# Designing a minibinder for a bacterial DinB-like protein

Our target is a bacterial DinB-like domain-containing protein.

Target sequence: MEDPMSEPPYAARLRAVIDAAEPRLLALDAAATARRPAPGAWSPREIVGHLIDSASHNHQRFVRARWQDDLVFDGYAQDAWVDAQRYVDADWRELVALWALYNRHVARVMSATPDAVRTREHARHALDRIAWRTVPADRPATLDYFMADYVGHLEHHLRQVLGDDWALRTP

Starting binder: LTPTDELLLEIDLDNAVASGDGEAAEALRRILADLYATSPALRDLHEQRERYFDENPENSPAARPRQRQ

The two are predicted to dock like this:
Amino acid sequence: MEDPMSEPPYAARLRAVIDAAEPRLLALDAAATARRPAPGAWSPREIVGHLIDSASHNHQRFVRARWQDDLVFDGYAQDAWVDAQRYVDADWRELVALWALYNRHVARVMSATPDAVRTREHARHALDRIAWRTVPADRPATLDYFMADYVGHLEHHLRQVLGDDWALRTP
Amino acid sequence: LTPTDELLLEIDLDNAVASGDGEAAEALRRILADLYATSPALRDLHEQRERYFDENPENSPAARPRQRQ
Repeated sequence: MEDPMSEPPYAARLRAVIDAAEPRLLALDAAATARRPAPGAWSPREIVGHLIDSASHNHQRFVRARWQDDLVFDGYAQDAWVDAQRYVDADWRELVALWALYNRHVARVMSATPDAVRTREHARHALDRIAWRTVPADRPATLDYFMADYVGHLEHHLRQVLGDDWALRTP
Repeated sequence: LTPTDELLLEIDLDNAVASGDGEAAEALRRILADLYATSPALRDLHEQRERYFDENPENSPAARPRQRQ
């Protein structure tokens, strides 16, 4: 018995979040998006840039998980990446467009990944270090969890840009 | 229910708390409490994760507003 139209709830959630957030991001005063709210804090441009970097790293991790026997991946120097790419100086509309398009592709990757692949348990993983809401190293982890965690991390950063009350309310 | 299901509920709770929706937050806390009462595996995972954040507060989601790994 097959259900070829079934997709993971977090993939649908990611698309819904992009659809809700994109027009609100574009409605922000573009000049204001370069402003850092406090010393050591990222501006909205840098936060969206970080989400582009996160999409790039996790797109690759989610695809590679299809044929590796573990979920062991390296972290990356996130602050250095944001600084090196000069996101604070980038065009706001271009950042938002890239963020939205890339994350729609990530949602597509999530939906295209077979259920058996997503739910396979892996004893070896790095989700004690690289996941936002960690899985202890001595517990098995799944790609399914990692994909859902990616969406939670993205929603967290969108609250930093759009305010705490922007979030899509779920029934 | 799976650890992924528990995670999605935790994300919903975070959103409800952040938006000041106390009624939704209370409802979600009740759902999670029922889940932990009926699933020892999910309860153990949740408790291990909470202990990890207690022992490594710099790695908790609340402590990492601008940082991640």

Every structure and binding outcome here is computed, and none is measured.

## The binder's tail

We begin with Arg68Lys, and predicted affinity is essentially unchanged. Arginine only grazes the target's Gln78 and His153, while lysine rests against target Arg129 and Ile130 and hydrogen-bonds to the Arg129 backbone. Binder Gln69 loses its backbone bond to target Gln78, so the changes may cancel. The starting design remains the current lead.

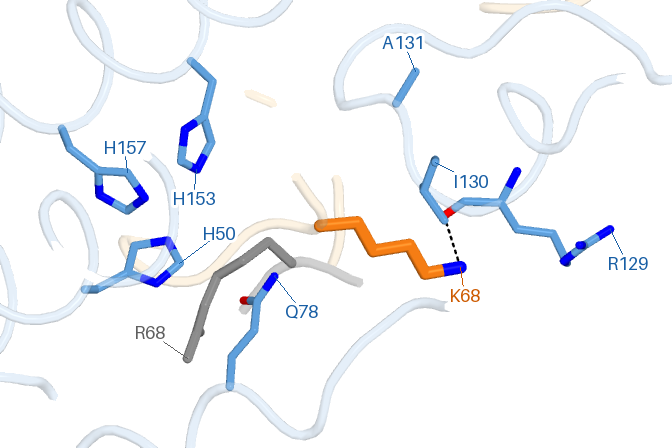
Arg68Lys near target Gln78, Arg129 and Ile130, with the old side chain gray, the new one orange and target residues blue. In every panel, a dashed line is a polar contact in that particular model; the discussion ignores those that don't recur across predictions.

## The start of helix 1

Thr4Ile/Asp44Tyr/Arg49Phe gives a large predicted loss. In the lead, Thr4 nestles against the target's Tyr10, Asp144 and Tyr145, hydrogen-bonding to Asp144 and the Tyr145 backbone. Binder Arg49 also bonds to Tyr145, and Asp44 brushes target Arg139. The mutant cannot be placed reliably, perhaps because the side chains of isoleucine and phenylalanine cannot make those bonds.

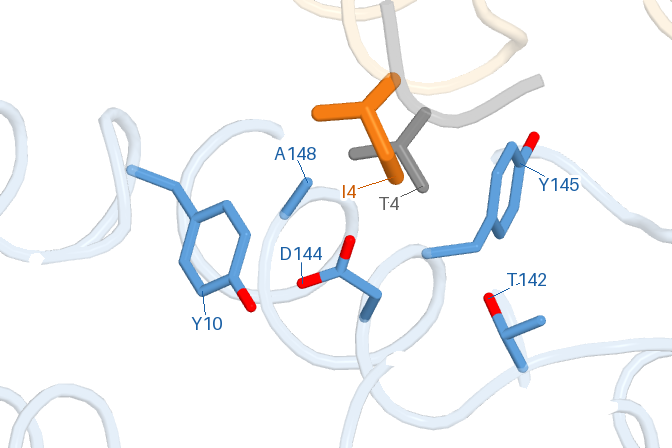
Thr4Ile beside target Tyr10, Asp144 and Tyr145.

With Leu7Lys alone, predicted affinity falls sharply. Leucine lies among the target's Arg133, Tyr145, Ala148 and Asp149, and with lysine no dependable binding arrangement emerges. Despite the nearby aspartate, this spot seems to need a hydrophobic side chain.

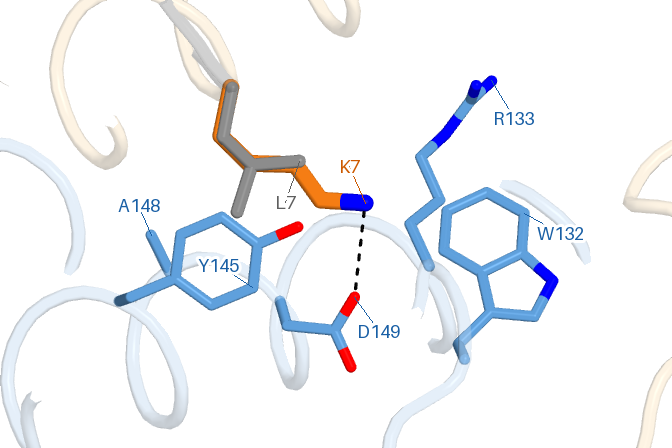
Leu7Lys among target Arg133, Tyr145, Ala148 and Asp149.

Thr4Tyr/Leu45Glu/Arg66Asp is predicted to destabilize the complex severely. A bulky ring replaces the small threonine, and acids replace side chains that lean on the target's Pro136 and Trp42. The mutant's placement is uncertain, and any of the substitutions could be responsible.

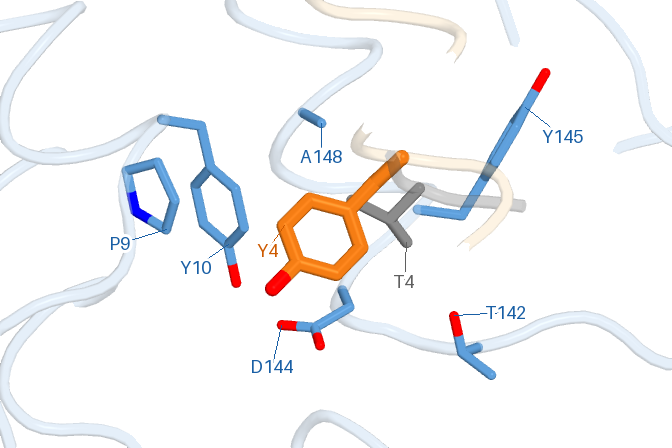
Thr4Tyr near target Tyr10, Asp144 and Tyr145.

Thr4Met/Leu8Ile/Asn15Glu brings a large predicted loss. Methionine keeps threonine's neighbors but not its hydrogen bonds, and isoleucine sits more loosely against target Ala148 than leucine does. Asn15 bonds to the target's Glu155 and Arg159, whereas glutamate pairs with target Arg13 but approaches the like-charged Glu155. Lost bonds and repulsion may both contribute.

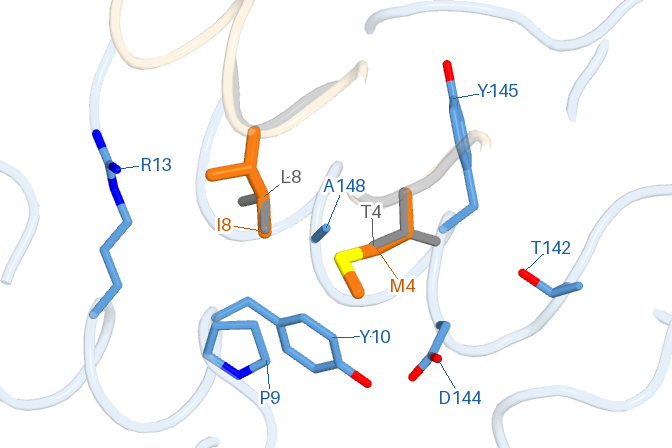
Thr4Met and Leu8Ile with target Tyr10, Asp144, Tyr145 and Ala148.

## The tail and nearby helices

Arg68Pro yields a predicted gain and becomes the current lead. Like arginine, proline makes only glancing contact, here with the target's Gln78 and Arg129, while far away binder Ser19 meets target Leu168. These contacts explain little. Proline may stiffen the tail in a way that neither arginine nor lysine can.

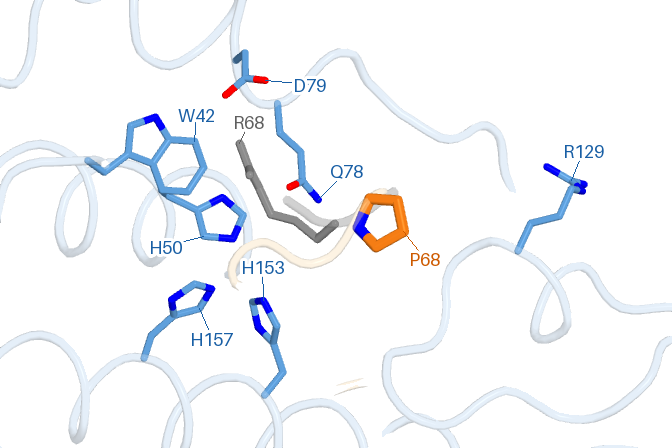
Arg68Pro near target Gln78, Arg129 and His153.

On that background, Phe53Tyr/Pro65Gly/Gln69Phe is predicted to stabilize the complex, and we carry all three substitutions forward. Phe53 only skims target Thr134, but tyrosine, with its added hydroxyl, hydrogen-bonds to that residue's side chain and backbone. The backbone at binder position 65 switches its bonding from target His157 to His156 and Gln160, and binder Arg64 gains bonds to the backbone of target Arg129 and Ala131. Phe69 gives up glutamine's contact with target Ile130 and just reaches Gln78. The new bonds plausibly help, though no substitution can be credited alone.

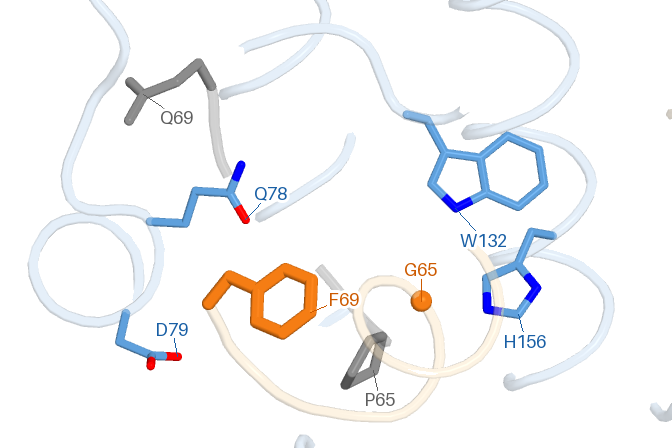
Gln69Phe and Pro65Gly near target Gln78 and His156, with the old binder overlaid on the new pose.

## Along helix 1

For Thr4Asn/Asp12Tyr/Ser19Asn, predicted affinity drops steeply. Asn4 bonds to the target's Thr142 and Asp144 but leaves Tyr145, and Tyr12 forfeits the salt bridge to target Arg13. Binder position 19 moves from target Asp165 to Glu155 and Arg159, the usual partners of binder Asn15. The helix appears to have slid, pulling its Leu7 away from target Arg133 and Ala148.

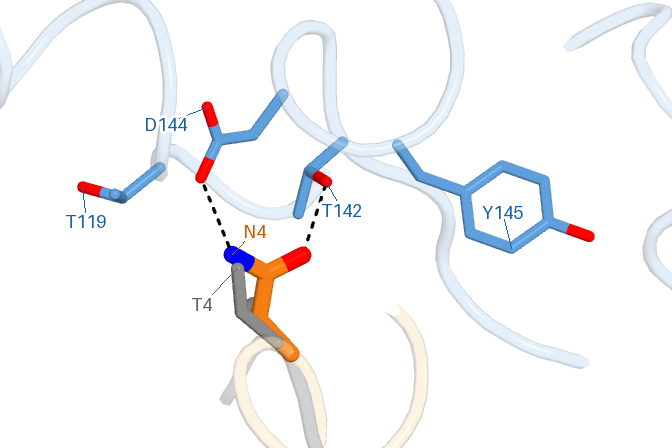
Thr4Asn near target Thr142, Asp144 and Tyr145, with the old binder superimposed on the new pose.

A large predicted loss follows from Thr4Glu/Leu45Lys/Pro68Asp. The substitutions remove threonine's hydroxyl, leucine's contact with the target's Pro136 and Arg139, and the proline now resting against target Gly40. No trustworthy complex emerges. Glutamate might repel target Asp144, and lysine Arg139, but we cannot separate the effects.

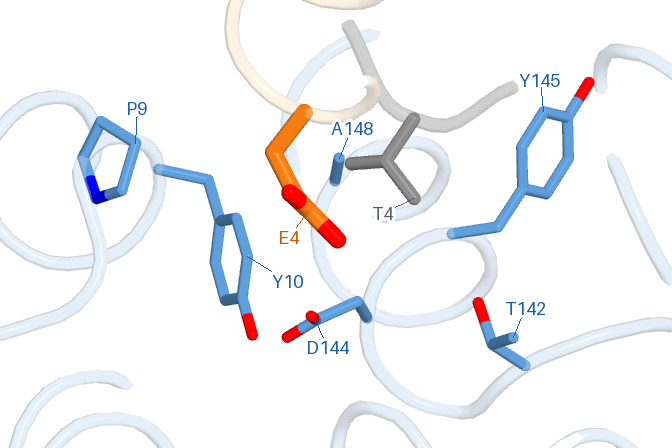
Thr4Glu beside target Tyr10, Asp144 and Tyr145.

## Helix 3

Leu45Lys/Glu50Ala/Arg66Met is predicted to destabilize the complex greatly. Leu45's contact with the target's Pro136 and Arg139 disappears, as does Glu50's salt bridge to target Arg133, and neither replacement finds a lasting partner. Methionine, like Arg66, only brushes target Gln160, so the helix 3 substitutions are the likelier cause.

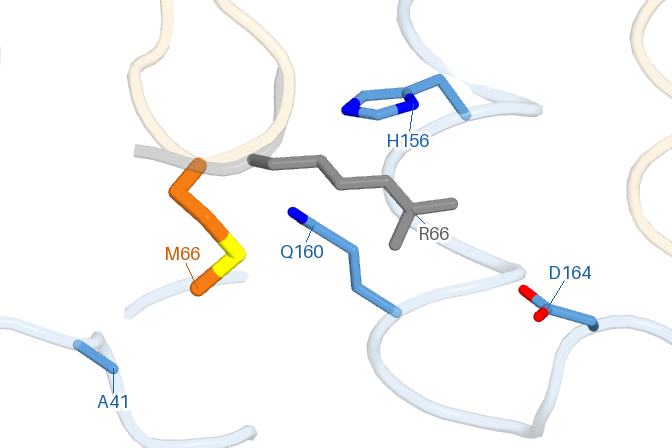
Arg66Met near target His156 and Gln160.

With Asp12Gln/Tyr52Leu/Tyr53Ser, predicted affinity falls a long way. Gln12 trades the bridge to target Arg13 for contact with Thr170. Ser53, presumably too short, loses tyrosine's bonds to target Thr134, while binder position 52 remains marginal there. The binder settles differently, its Ala18 and Ser19 losing contact with the target's Arg159, Asp164 and Asp165.

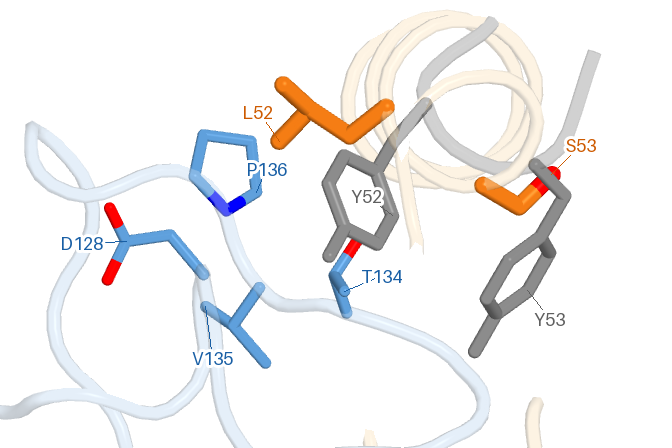
Tyr53Ser and Tyr52Leu near target Thr134 and Pro136, with the old binder overlaid on the new pose.

## The middle and end of helix 1

Asp12Tyr/Asn15Tyr/Gly65Ala produces a large predicted loss. Tyr12 abandons target Arg13 for Thr170 and Pro171. Tyr15 keeps asparagine's bond to target Glu155 but not to Arg159, and Ala65 lacks glycine's backbone bonds to target His156 and Gln160. Binder Ala18 and Ser19 again lose contacts, perhaps levered away by the rings.

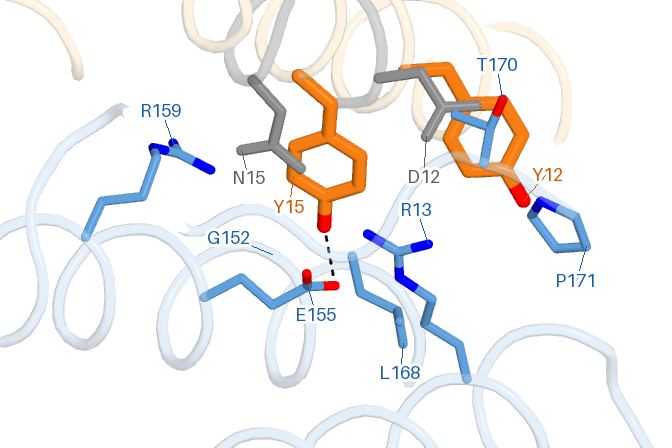
Asn15Tyr and Asp12Tyr with target Arg13, Glu155, Arg159 and Thr170.

Ile11Arg by itself is predicted to destabilize the complex strongly. Isoleucine covers target Gly152, where the absence of a side chain leaves room for a hydrophobic partner. Arginine instead lies against the like-charged target Arg13, and binder Asp12 loses its bridge to that residue. Both lost packing and repulsion probably matter.

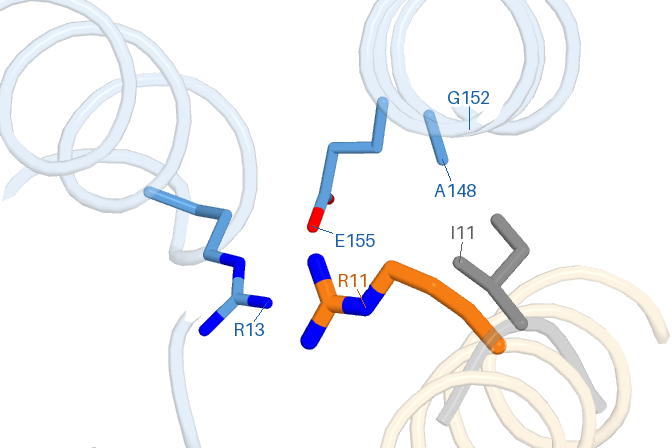
Ile11Arg among target Arg13, Gly152 and Glu155.

Ala18Asn/Ser19Phe/Gln48Ala gives a predicted loss, though a more moderate one. Asn18 keeps alanine's contacts with the target's Arg159 and Asp164, and Phe19 spreads from target Asp165 onto Asp164 and Leu168. Ala48, however, cannot make glutamine's bonds to target Asp138 and Arg139, and binder Leu45 and Tyr53 also lose interactions. A loosened helix 3 may outweigh the added contact.

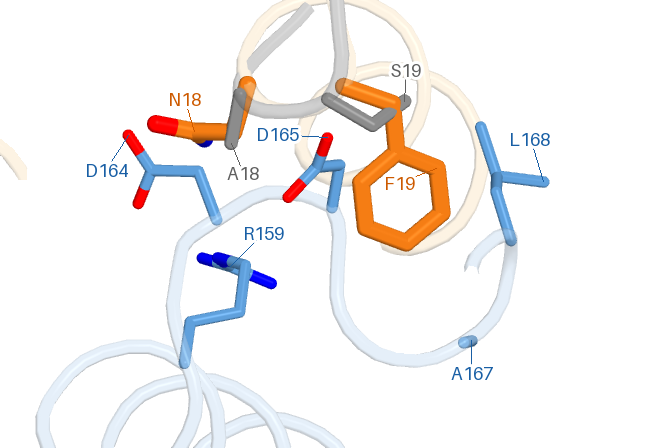
Ser19Phe and Ala18Asn near target Arg159, Asp164, Asp165 and Leu168.

## Helix 3 and the tail

Predicted affinity falls with Leu45Arg/Gly65Arg/Phe69Gln. Arg45 bonds to the backbone of target Pro140 but gives up leucine's contact with Pro136. Arg65 retains the backbone bond to target Gln160 but not to His156. Gln69 engages target Gln78 and His153 more fully than phenylalanine does, so the mixed contacts offer no clear explanation.

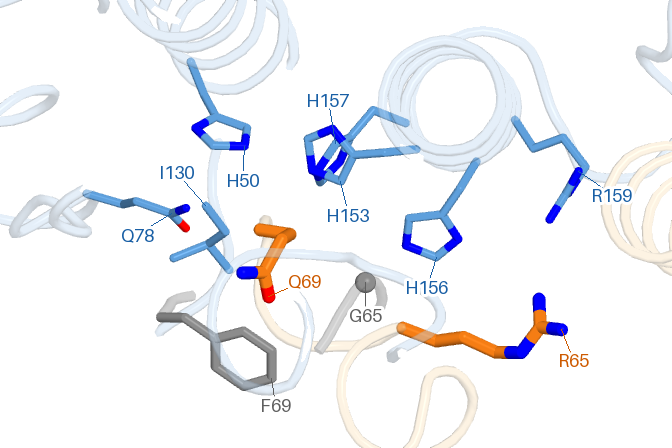
Phe69Gln and Gly65Arg near target Gln78, His153 and His156, with the old binder superimposed on the new pose.

Asp44Glu leaves predicted affinity about level, and the current lead stays. Aspartate's backbone bond to target Arg139 fades to a light touch, while binder Glu10 gains contact with target Arg133. Either acid seems acceptable here.

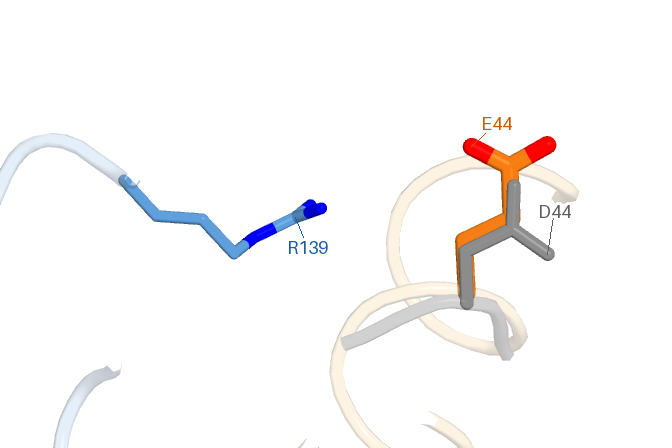
Asp44Glu beside target Arg139.

## What the target wants

The best design carries Phe53Tyr/Pro65Gly/Arg68Pro/Gln69Phe. It shows a large predicted gain over the start, with a confidently modelled interface.

Its sequence: LTPTDELLLEIDLDNAVASGDGEAAEALRRILADLYATSPALRDLHEQRERYYDENPENSPAARGRQPF

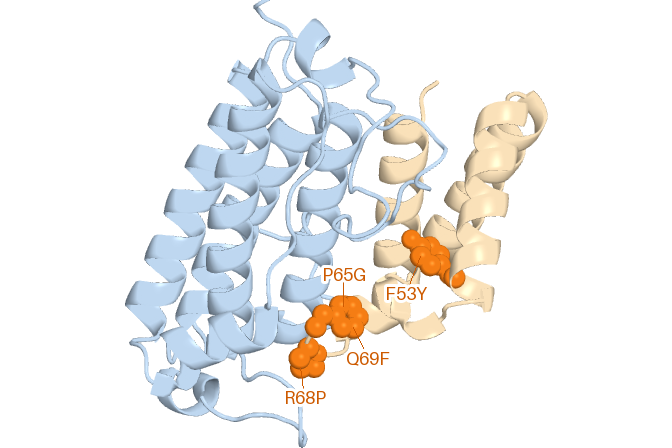
The final complex, with the target pale blue, the binder pale orange and side chains that differ from the start as orange spheres.

The predictions favor a hydrophobic stripe on binder helix 1, with Leu7 against target Tyr145 and Ala148 and Ile11 over Gly152. A positive charge at either position is enough for a large predicted loss. Around that stripe, they favor a small hydroxyl at binder position 4 for target Asp144 and Tyr145, an acid at 12 for Arg13, and a compact amide at 15 for Glu155 and Arg159.

On helix 3, the favored pattern is hydrophobic Leu45 against target Pro136, polar Gln48 bonding to Asp138 and Arg139, acidic Glu50 facing Arg133, and Tyr53 reaching Thr134. Toward the binder's tail, the predictions favor proline at 68 and glycine at 65, whose backbone bonds to target His156 and Gln160.

They argue against replacing the binder's Thr4 or Asp12, or putting a charge at 45, though that evidence comes entirely from combined substitutions. New contacts elsewhere do not appear to make up for disturbing these anchors.